# Editing a minibinder against DNA polymerase III subunit beta

The target is DNA polymerase III subunit beta from Hyphomicrobiales, possibly a single domain of it.

Target sequence: MTTTSASLKPRSRAEVLDRLRSEADAVKALGVTSLYLFGSALRDEIGPASDVDVFVDYDPQGPFNAFDLVAAKRHLEEQLGVRVDLTTRRGLHPLIRAEVEKTALRVF

Starting binder: SKISKKEVIDELKEMAKKTGSEVEEAVKEVKKIFKEDKSKENVDKLEKLLVTILGDEDLAKNFVKILLQ

The predicted pose of the binder on its target:
């Protein structure tokens, strides 16, 4: 049984969350310790051009680096079928960091 | 991580769409590292640019460490 490889774009916050949770093991294997959803997908405001905004934690004393961050971003984009804007907690824009940290939803 | 040098450059360009023109300088410094120009001055400049691009000092330091291996 052959299915077209293109993933349908997620249409709701619940669908985004389900897909992110499904990828937890793969993303943790890259060195991510926790993943948070924020932005328009968290607010269930998913439009045709919306990115899924996430930030991650990692062990700062470990070897996690920008190669791993890029790998995680690309993996999630492939599995979710939508662009993923992935950064780290410290990489959040200073103007939004406090609000995002207060309101983000922990996925794992 | 098995991301190629080309993929690193491509992703730096993608990240820079959010941070302005510093990416051109970072790409130049990464290319110097690929050509074995690993002076302390060039490495320090690259690390500083990566902190600006990534917003995360530990990521920038670890990235530079991997490039120097």
């Amino acid at each position: 049984m052959t299915t077209t490889s293109a993933s349908l774009k997620p249409r709701s916050r619940a669908e985004v969350l389900d897909r992110l949770r499904s990828e937890a093991d793969a993303v943790k294997a890259l060195g991510v310790t926790s993943l948070y959803l924020f932005g328009s997908a968290l607010r269930d405001e998913i439009g045709p051009a919306s990115d899924v905004d996430v930030f991650v934690d990692y062990d700062p004393q470990g070897p996690f680096n920008a190669f791993d961050l890029v790998a995680a971003k690309r993996h999630l984009e492939e599995q979710l079928g939508v662009r993923v804007d992935l950064t780290t907690r410290r990489g959040l824009h200073p103007l939004i960091r406090a609000e995002v940290e207060k309101t983000a939803l922990r996925v794992f | 991580s098995k991301i190629s040098k080309k993929e690193v450059i491509d992703e730096l360009k993608e990240m820079a769409k959010k941070t302005g023109s510093e990416v051109e300088e970072a790409v130049k410094e990464v290319k110097k590292i690929f050509k074995e120009d690993k002076s302390k001055e060039n490495v320090d400049k690259l690390e500083k640019l990566l902190v600006t691009i990534l917003g995360d000092e530990d990521l920038a330091k670890n990235f530079v460490k991997i490039l120097l291996q």

All structures and binding outcomes here are computational predictions, and none comes from an assay.

## Round 1: D56N

The edit under evaluation is D56N, and the result is a far looser predicted binder than the starting design. In a binder loop, Asp56 hydrogen-bonds to the target's Tyr58 and Thr88 and lies against its Arg90. Asparagine has a similar shape but no charge, which may matter beside arginine. The variant cannot be placed reliably, so the starting sequence remains the working design.

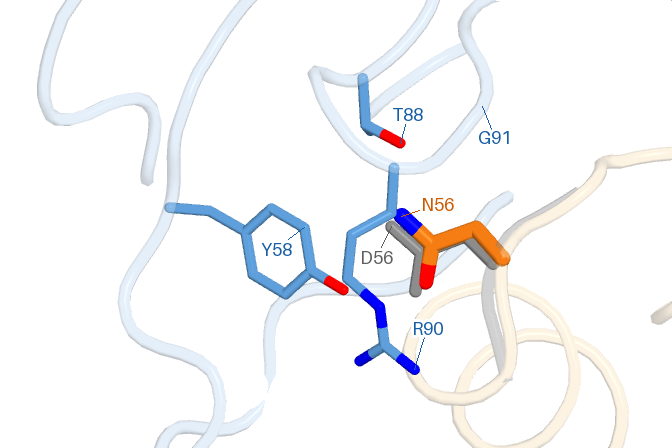
D56N overlaid on the earlier pose near target Tyr58, Thr88 and Arg90, with the old side chain gray, the new one orange and target residues blue. Each close-up shows one of several predicted models, with close polar atoms joined by dashes; a bond that most other predictions lack is treated as absent in the text.

## Round 2: E11R and K18L

Following E11R and K18L in helix 1, predicted affinity decreases relative to the working design. Binder Glu11 forms salt bridges with the target's Lys73 and Arg74, while Lys18 has no lasting partner here. Arginine would plausibly be repelled by that positive pair, but the variant's pose is uncertain and neither edit is isolated. Both are dropped.

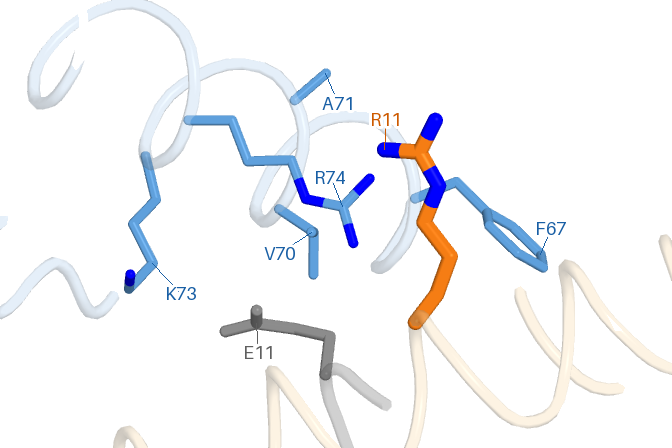
E11R beside target Val70, Lys73 and Arg74.

## Round 3: V8L

With V8L in place in helix 1, predicted binding rises. Valine reaches only the target's Phe67, whereas leucine also meets Ala66 and Val70. The longer side chain probably buries more of this hydrophobic patch, and binder Phe34 now touches target Phe67 too. V8L enters the working design.

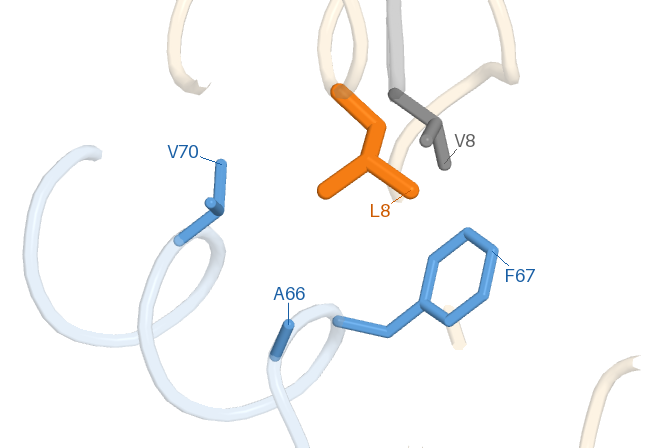
V8L with target Ala66, Phe67 and Val70.

## Round 4: I3M and T19Q

According to the prediction, I3M and T19Q make the binder better at holding the target. In the N-terminal loop, Met3 retains isoleucine's contacts with target Phe67, Val70 and Ala71 and extends to Arg74. Binder position 19, in helix 1, makes no persistent contact either way. Methionine's flexible reach is the more visible explanation, though the credit cannot be divided. Both edits are carried forward.

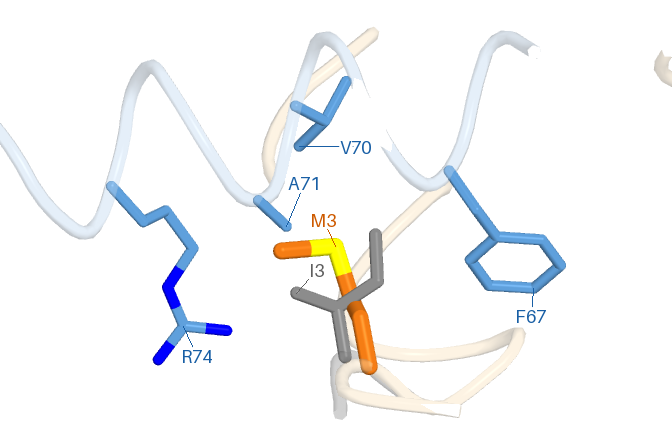
I3M with target Phe67, Val70, Ala71 and Arg74.

## Round 5: D58E

The verdict on D58E, in helix 4, is that predicted binding is essentially unaffected. The longer acid still rests on target Tyr58 but loses aspartate's contact with Pro60 and its salt bridge to Arg90. That bridge appears dispensable, perhaps offset by new contacts from binder Asn62 to target Pro63 and Phe64. Asp58 stays.

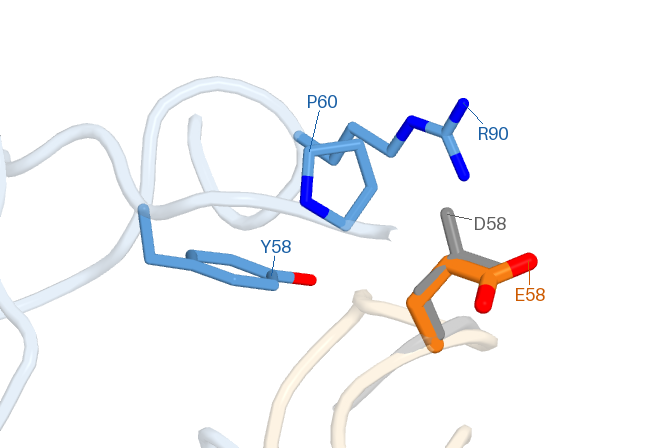
D58E near target Tyr58, Pro60 and Arg90.

## Round 6: M15K and N62W

M15K and N62W are evaluated together, giving a much looser predicted binder than the working design. Met15 in helix 1 lies against target Lys73, and Asn62 in helix 4 hydrogen-bonds to the backbone of target Gly62 and Phe64. Lysine could bring charge repulsion, while bulky tryptophan is unlikely to reproduce those bonds. With no dependable pose, either could be responsible, and both are discarded.

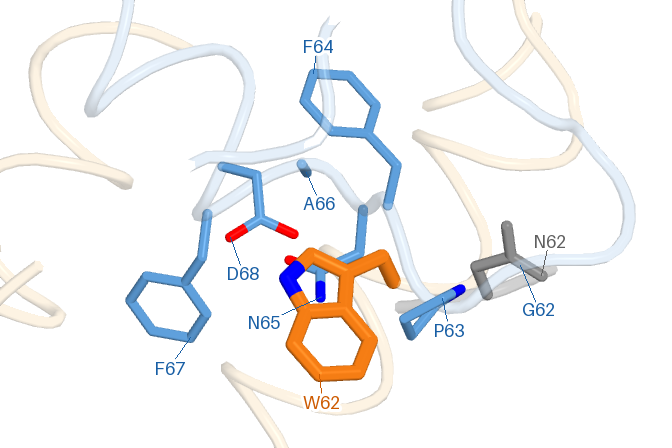
N62W overlaid on the earlier pose, beside the target segment from Gly62 to Asp68.

## Round 7: M3F and E14Q

Predicted affinity is roughly maintained following M3F and E14Q. Binder Phe3 covers target Phe67, Val70 and Ala71 but misses Arg74. In helix 1, Gln14 replaces glutamate's salt bridges to target Lys73 and Arg83 with hydrogen bonds and removes a like charge near Glu77. These trades may balance, and neither edit is adopted.

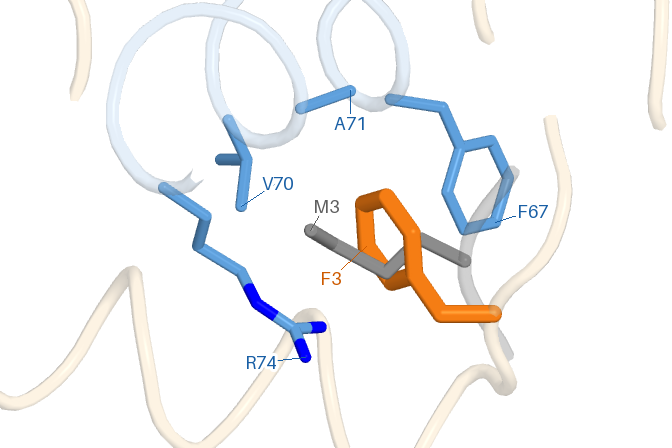
M3F with target Phe67, Val70, Ala71 and Arg74.

## Round 8: E14K and F63N

With E14K and F63N in place, predicted binding falls. Binder Lys14 forfeits the salt bridges to target Lys73 and Arg83 and finds no replacement. In helix 4, Asn63 gains a hydrogen bond to the backbone of target Ala66 but loses phenylalanine's contact with Phe67. Lost charge pairing and lost aromatic packing could each contribute. Neither edit is kept.

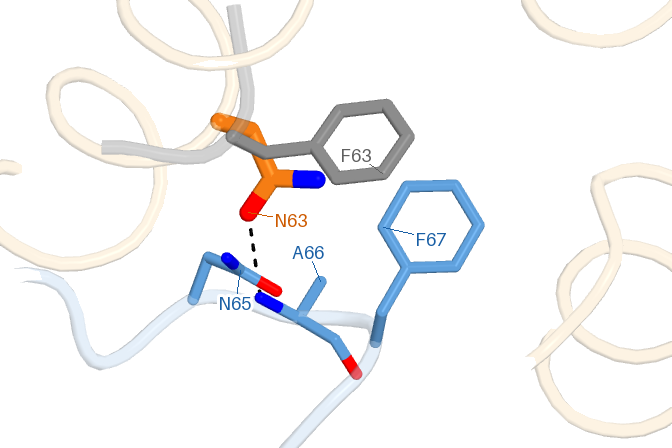
F63N beside target Asn65, Ala66 and Phe67.

## Round 9: E57H

The prediction finds that E57H leaves the binder about as good at holding the target. Glu57, in helix 4, only grazes target Arg90, and histidine makes no regular contact. So peripheral an interaction probably contributes little. The working design is unchanged.

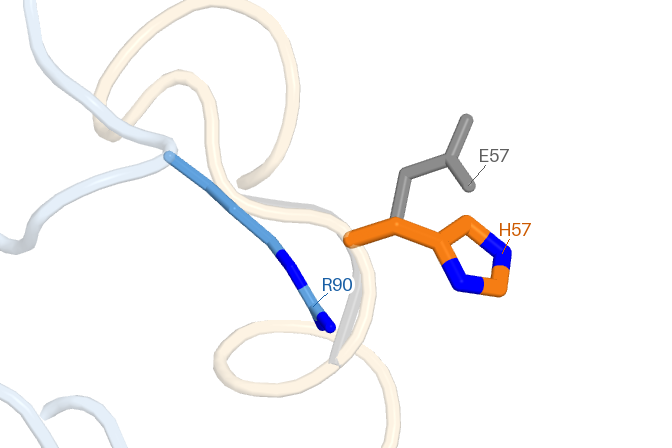
E57H near target Arg90.

## Round 10: K5E and D56L

For K5E with D56L, the bottom line is much poorer predicted binding. Lys5 in helix 1 merely brushes target Phe67, whereas binder Asp56 supplies hydrogen bonds to target Tyr58 and Thr88 that a leucine side chain cannot make. This makes D56L the likelier cause, although K5E is not tested alone and the variant's placement is unreliable. Both are rejected.

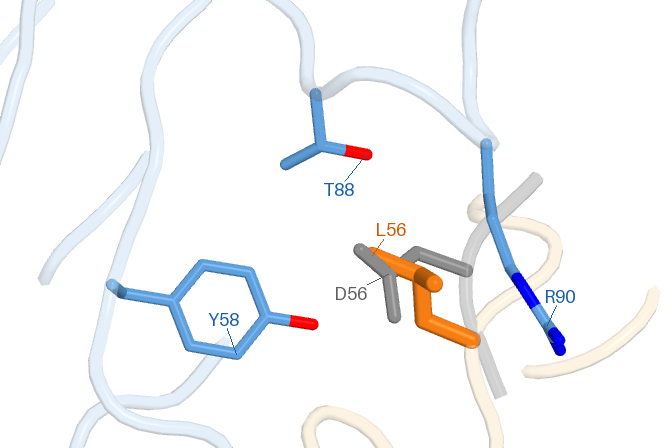
D56L near target Tyr58, Thr88 and Arg90.

## Round 11: K40R and I66A

Next under evaluation are K40R and I66A, which yield a tighter predicted binder than the working design. Position 40, in helix 3, stays clear of the target. In helix 4, alanine retains only a trace of Ile66's contact with target Asn65, while binder Asn62 gains a hydrogen bond to the backbone of target Pro60. Removing bulk may let this helix settle, but neither edit is isolated. Both join the working design.

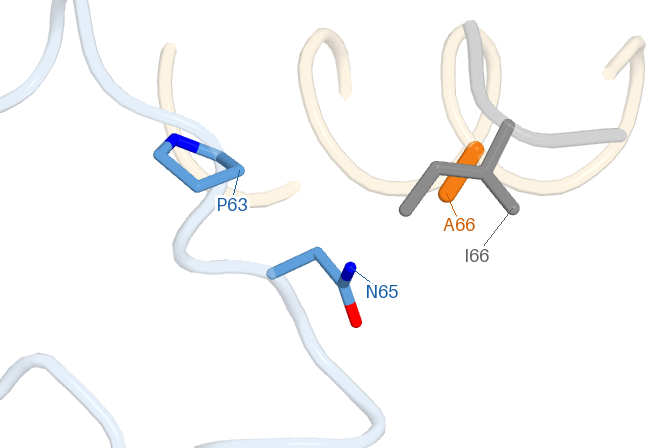
I66A near target Pro63 and Asn65.

## Round 12: E24D and K35R

Against the working design, predicted affinity decreases following E24D and K35R. Both sit in helix 2, preserve charge and have no sustained contact with the target before or after. The contacts do not explain the loss, and the pair is dropped.

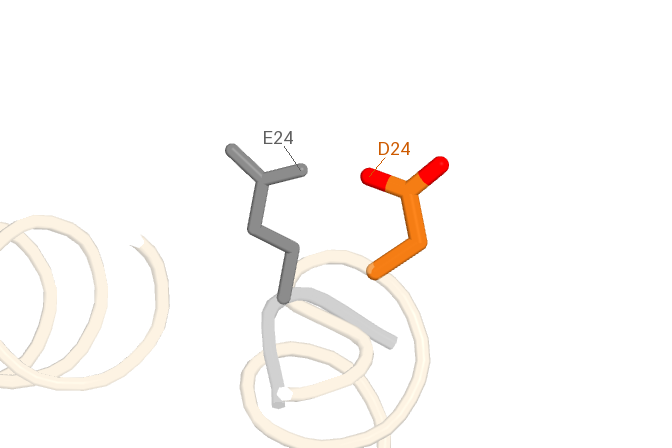
E24D with the old binder overlaid on the new pose and no target residue close enough to draw.

## Round 13: E24D

With E24D alone, predicted binding falls sharply, so this edit needs no help from K35R to do harm. Again, no target contact accounts for the result. Aspartate favors helices less than glutamate does and might unsettle the binder's fold. Glu24 is retained.

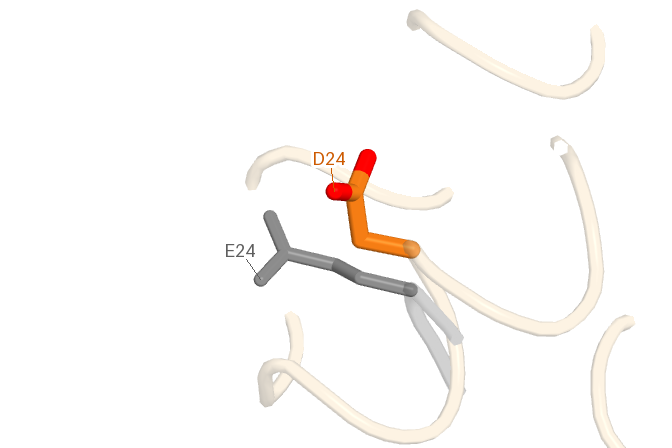
E24D, with no target residue within drawing range.

## Round 14: K5P and I9M

According to the prediction, K5P and I9M make the binder far worse at holding the target. Neither helix 1 position engages the target consistently, but binder Met3 loses contact with target Ala71. Proline could alter the start of the helix, or methionine could disturb internal packing. Neither edit goes forward.

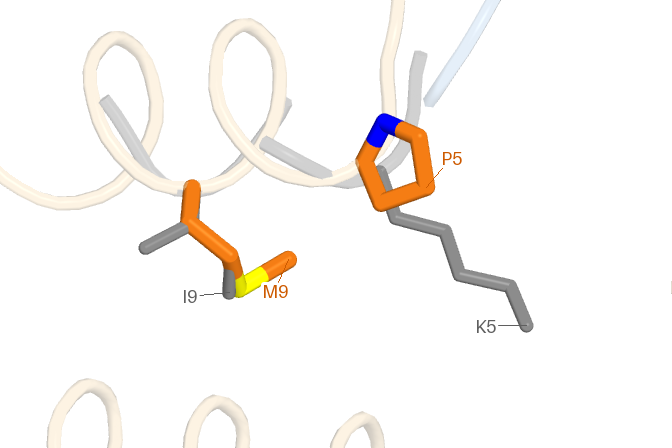
K5P and I9M, with no target residue near enough to show.

## Round 15: L8F

The verdict on L8F is improved predicted binding. By this stage binder Leu8 touches target Phe67 and Val70, and phenylalanine spans Ala66 as well. Binder Leu59 also shifts its packing from target Ala66 to Thr88. The progression from valine through leucine to phenylalanine suggests that this patch rewards greater hydrophobic coverage. L8F is carried forward.

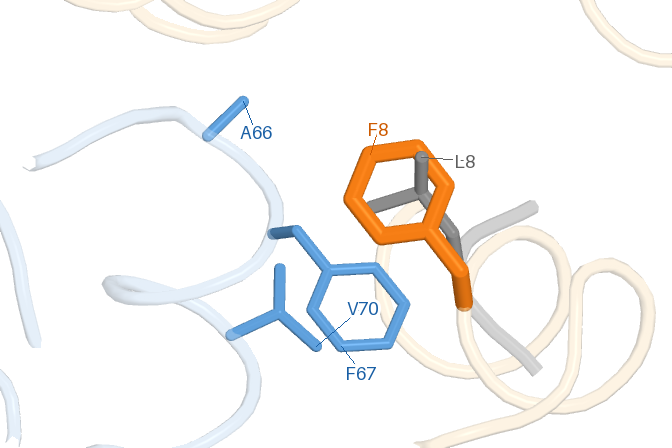
L8F with target Ala66, Phe67 and Val70.

## Round 16: L54W and G55E

Evaluating L54W with G55E gives a looser predicted binder than the working design. In helix 3, Trp54 adds target Leu69 and Val70 to leucine's contact with Ala66. Binder loop position 55 skims target Arg90 and Gly91 either way. Elsewhere, binder Met15 leaves target Lys73, and binder Lys18 loses a salt bridge to target Asp85. Added bulk or lost glycine flexibility may shift the fit, and both edits are dropped.

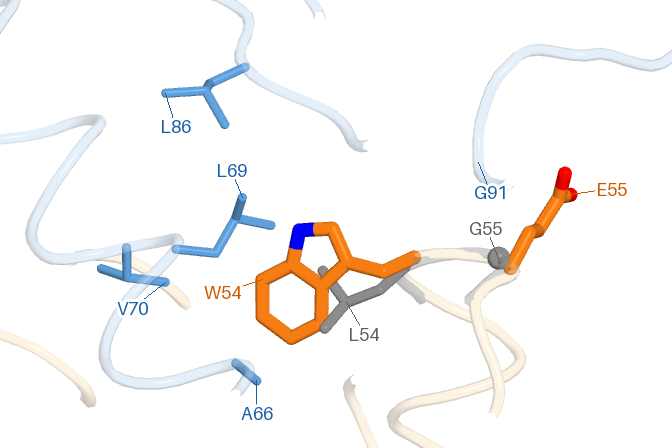
L54W and G55E near target Ala66, Leu69, Val70, Leu86 and Gly91.

## Round 17: D56N

When D56N is applied to the current working design, predicted affinity is about maintained. Binder Asn56 preserves the hydrogen bonds to target Tyr58 and Thr88 and still lies against Arg90. The charge is therefore not always required, despite the large predicted loss in round 1. The intervening edits may have made the interface more tolerant. Asp56 stays.

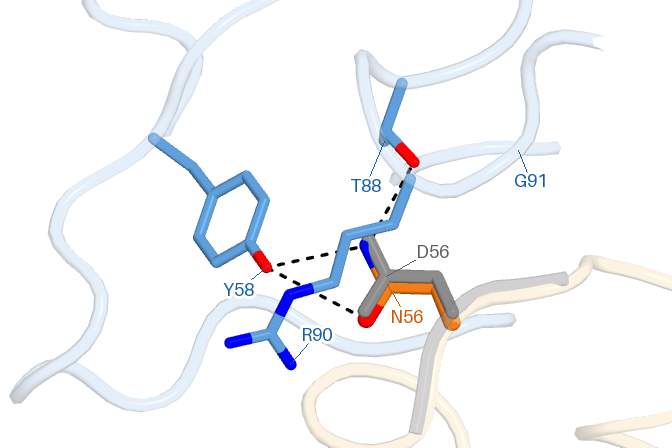
D56N beside target Tyr58, Thr88 and Arg90.

## Round 18: E7S and E11P

With E7S and E11P in helix 1, predicted binding falls steeply. Ser7 gives up a salt bridge to target Arg74. Pro11 still touches target Val70 and Arg74 but cannot replace glutamate's bridges to Lys73 and Arg74. The loss probably reflects these missing charge pairs, helix distortion by proline, or both. Neither edit is kept.

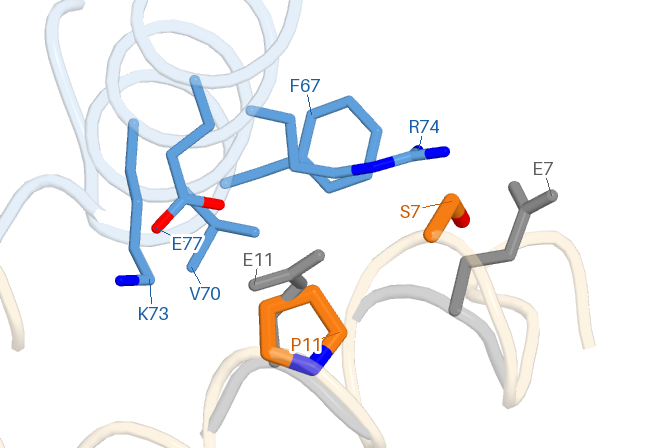
E7S and E11P near target Phe67, Val70, Lys73, Arg74 and Glu77.

## Round 19: E11V and L59Y

The prediction has E11V and L59Y making the binder much worse at holding the target. Binder Val11 touches target Val70 and Lys73 but forms no salt bridges. In helix 4, Tyr59 keeps leucine's contacts with target Tyr58, Phe64, Asn65, Leu69 and Thr88, but packs against Ala66 in place of a hydrogen bond between the backbones. Lost charge and crowding are both plausible causes, and both edits are discarded.

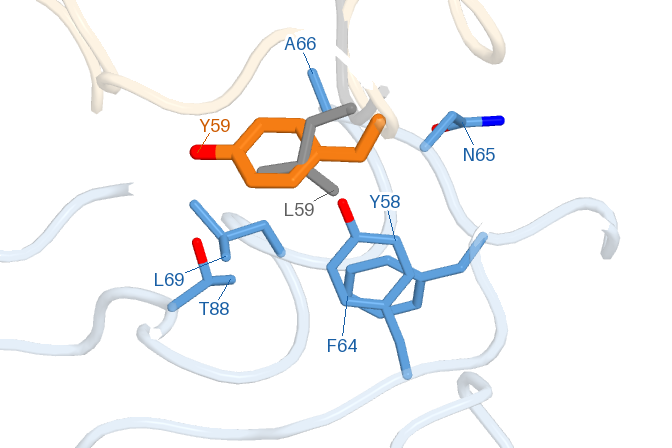
L59Y among target Tyr58, Phe64, Asn65, Ala66, Leu69 and Thr88.

## What the target wants from a binder

The best design is the one from round 15, which carries I3M, V8F, T19Q, K40R and I66A. It is predicted to bind far better than the start, with a confidently modelled interface.

Final binder: SKMSKKEFIDELKEMAKKQGSEVEEAVKEVKKIFKEDKSRENVDKLEKLLVTILGDEDLAKNFVKALLQ

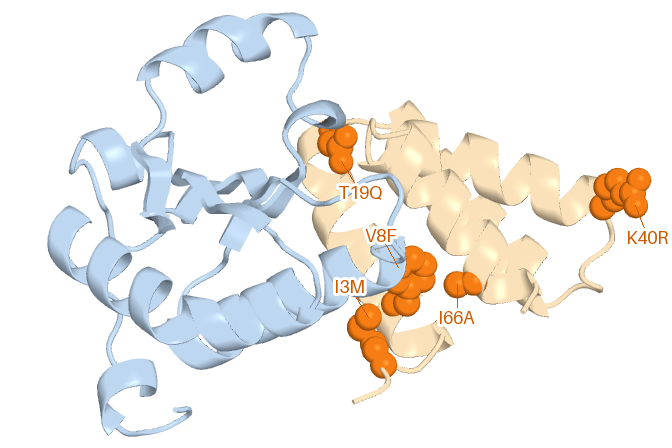
The final complex, with the target pale blue, the binder pale orange and side chains that differ from the start as orange spheres.

The predictions favor hydrophobic coverage of the target's Ala66, Phe67 and Val70. The clearest evidence is at binder position 8, where a large aromatic side chain does best of those tried. Met3 and Phe63 flank this patch, with Leu54 and Leu59 beside it, although variants with bulkier residues at 54 or 59 fare worse.

Around this core, the predictions favor polar complementarity. Binder Glu7 and Glu11 face the positive patch formed by target Lys73 and Arg74, Met15 lies along Lys73, and Lys18 pairs with target Asp51 and Asp85. Every variant replacing Glu11 loses predicted affinity, though always alongside another edit. Position 56 suits a short hydrogen-bonding side chain for target Tyr58 and Thr88, with aspartate the safer choice. Asn62 suits the target's loop backbone, while binder positions 57 and 58 appear more forgiving.

The predictions disfavor variants with positive charge at binder positions 11, 14 or 15, leucine at 56, tryptophan at 62 or proline in helix 1, though all of this evidence comes from paired edits. They also disfavor aspartate at 24, where a conservative change away from the interface carries a large predicted cost.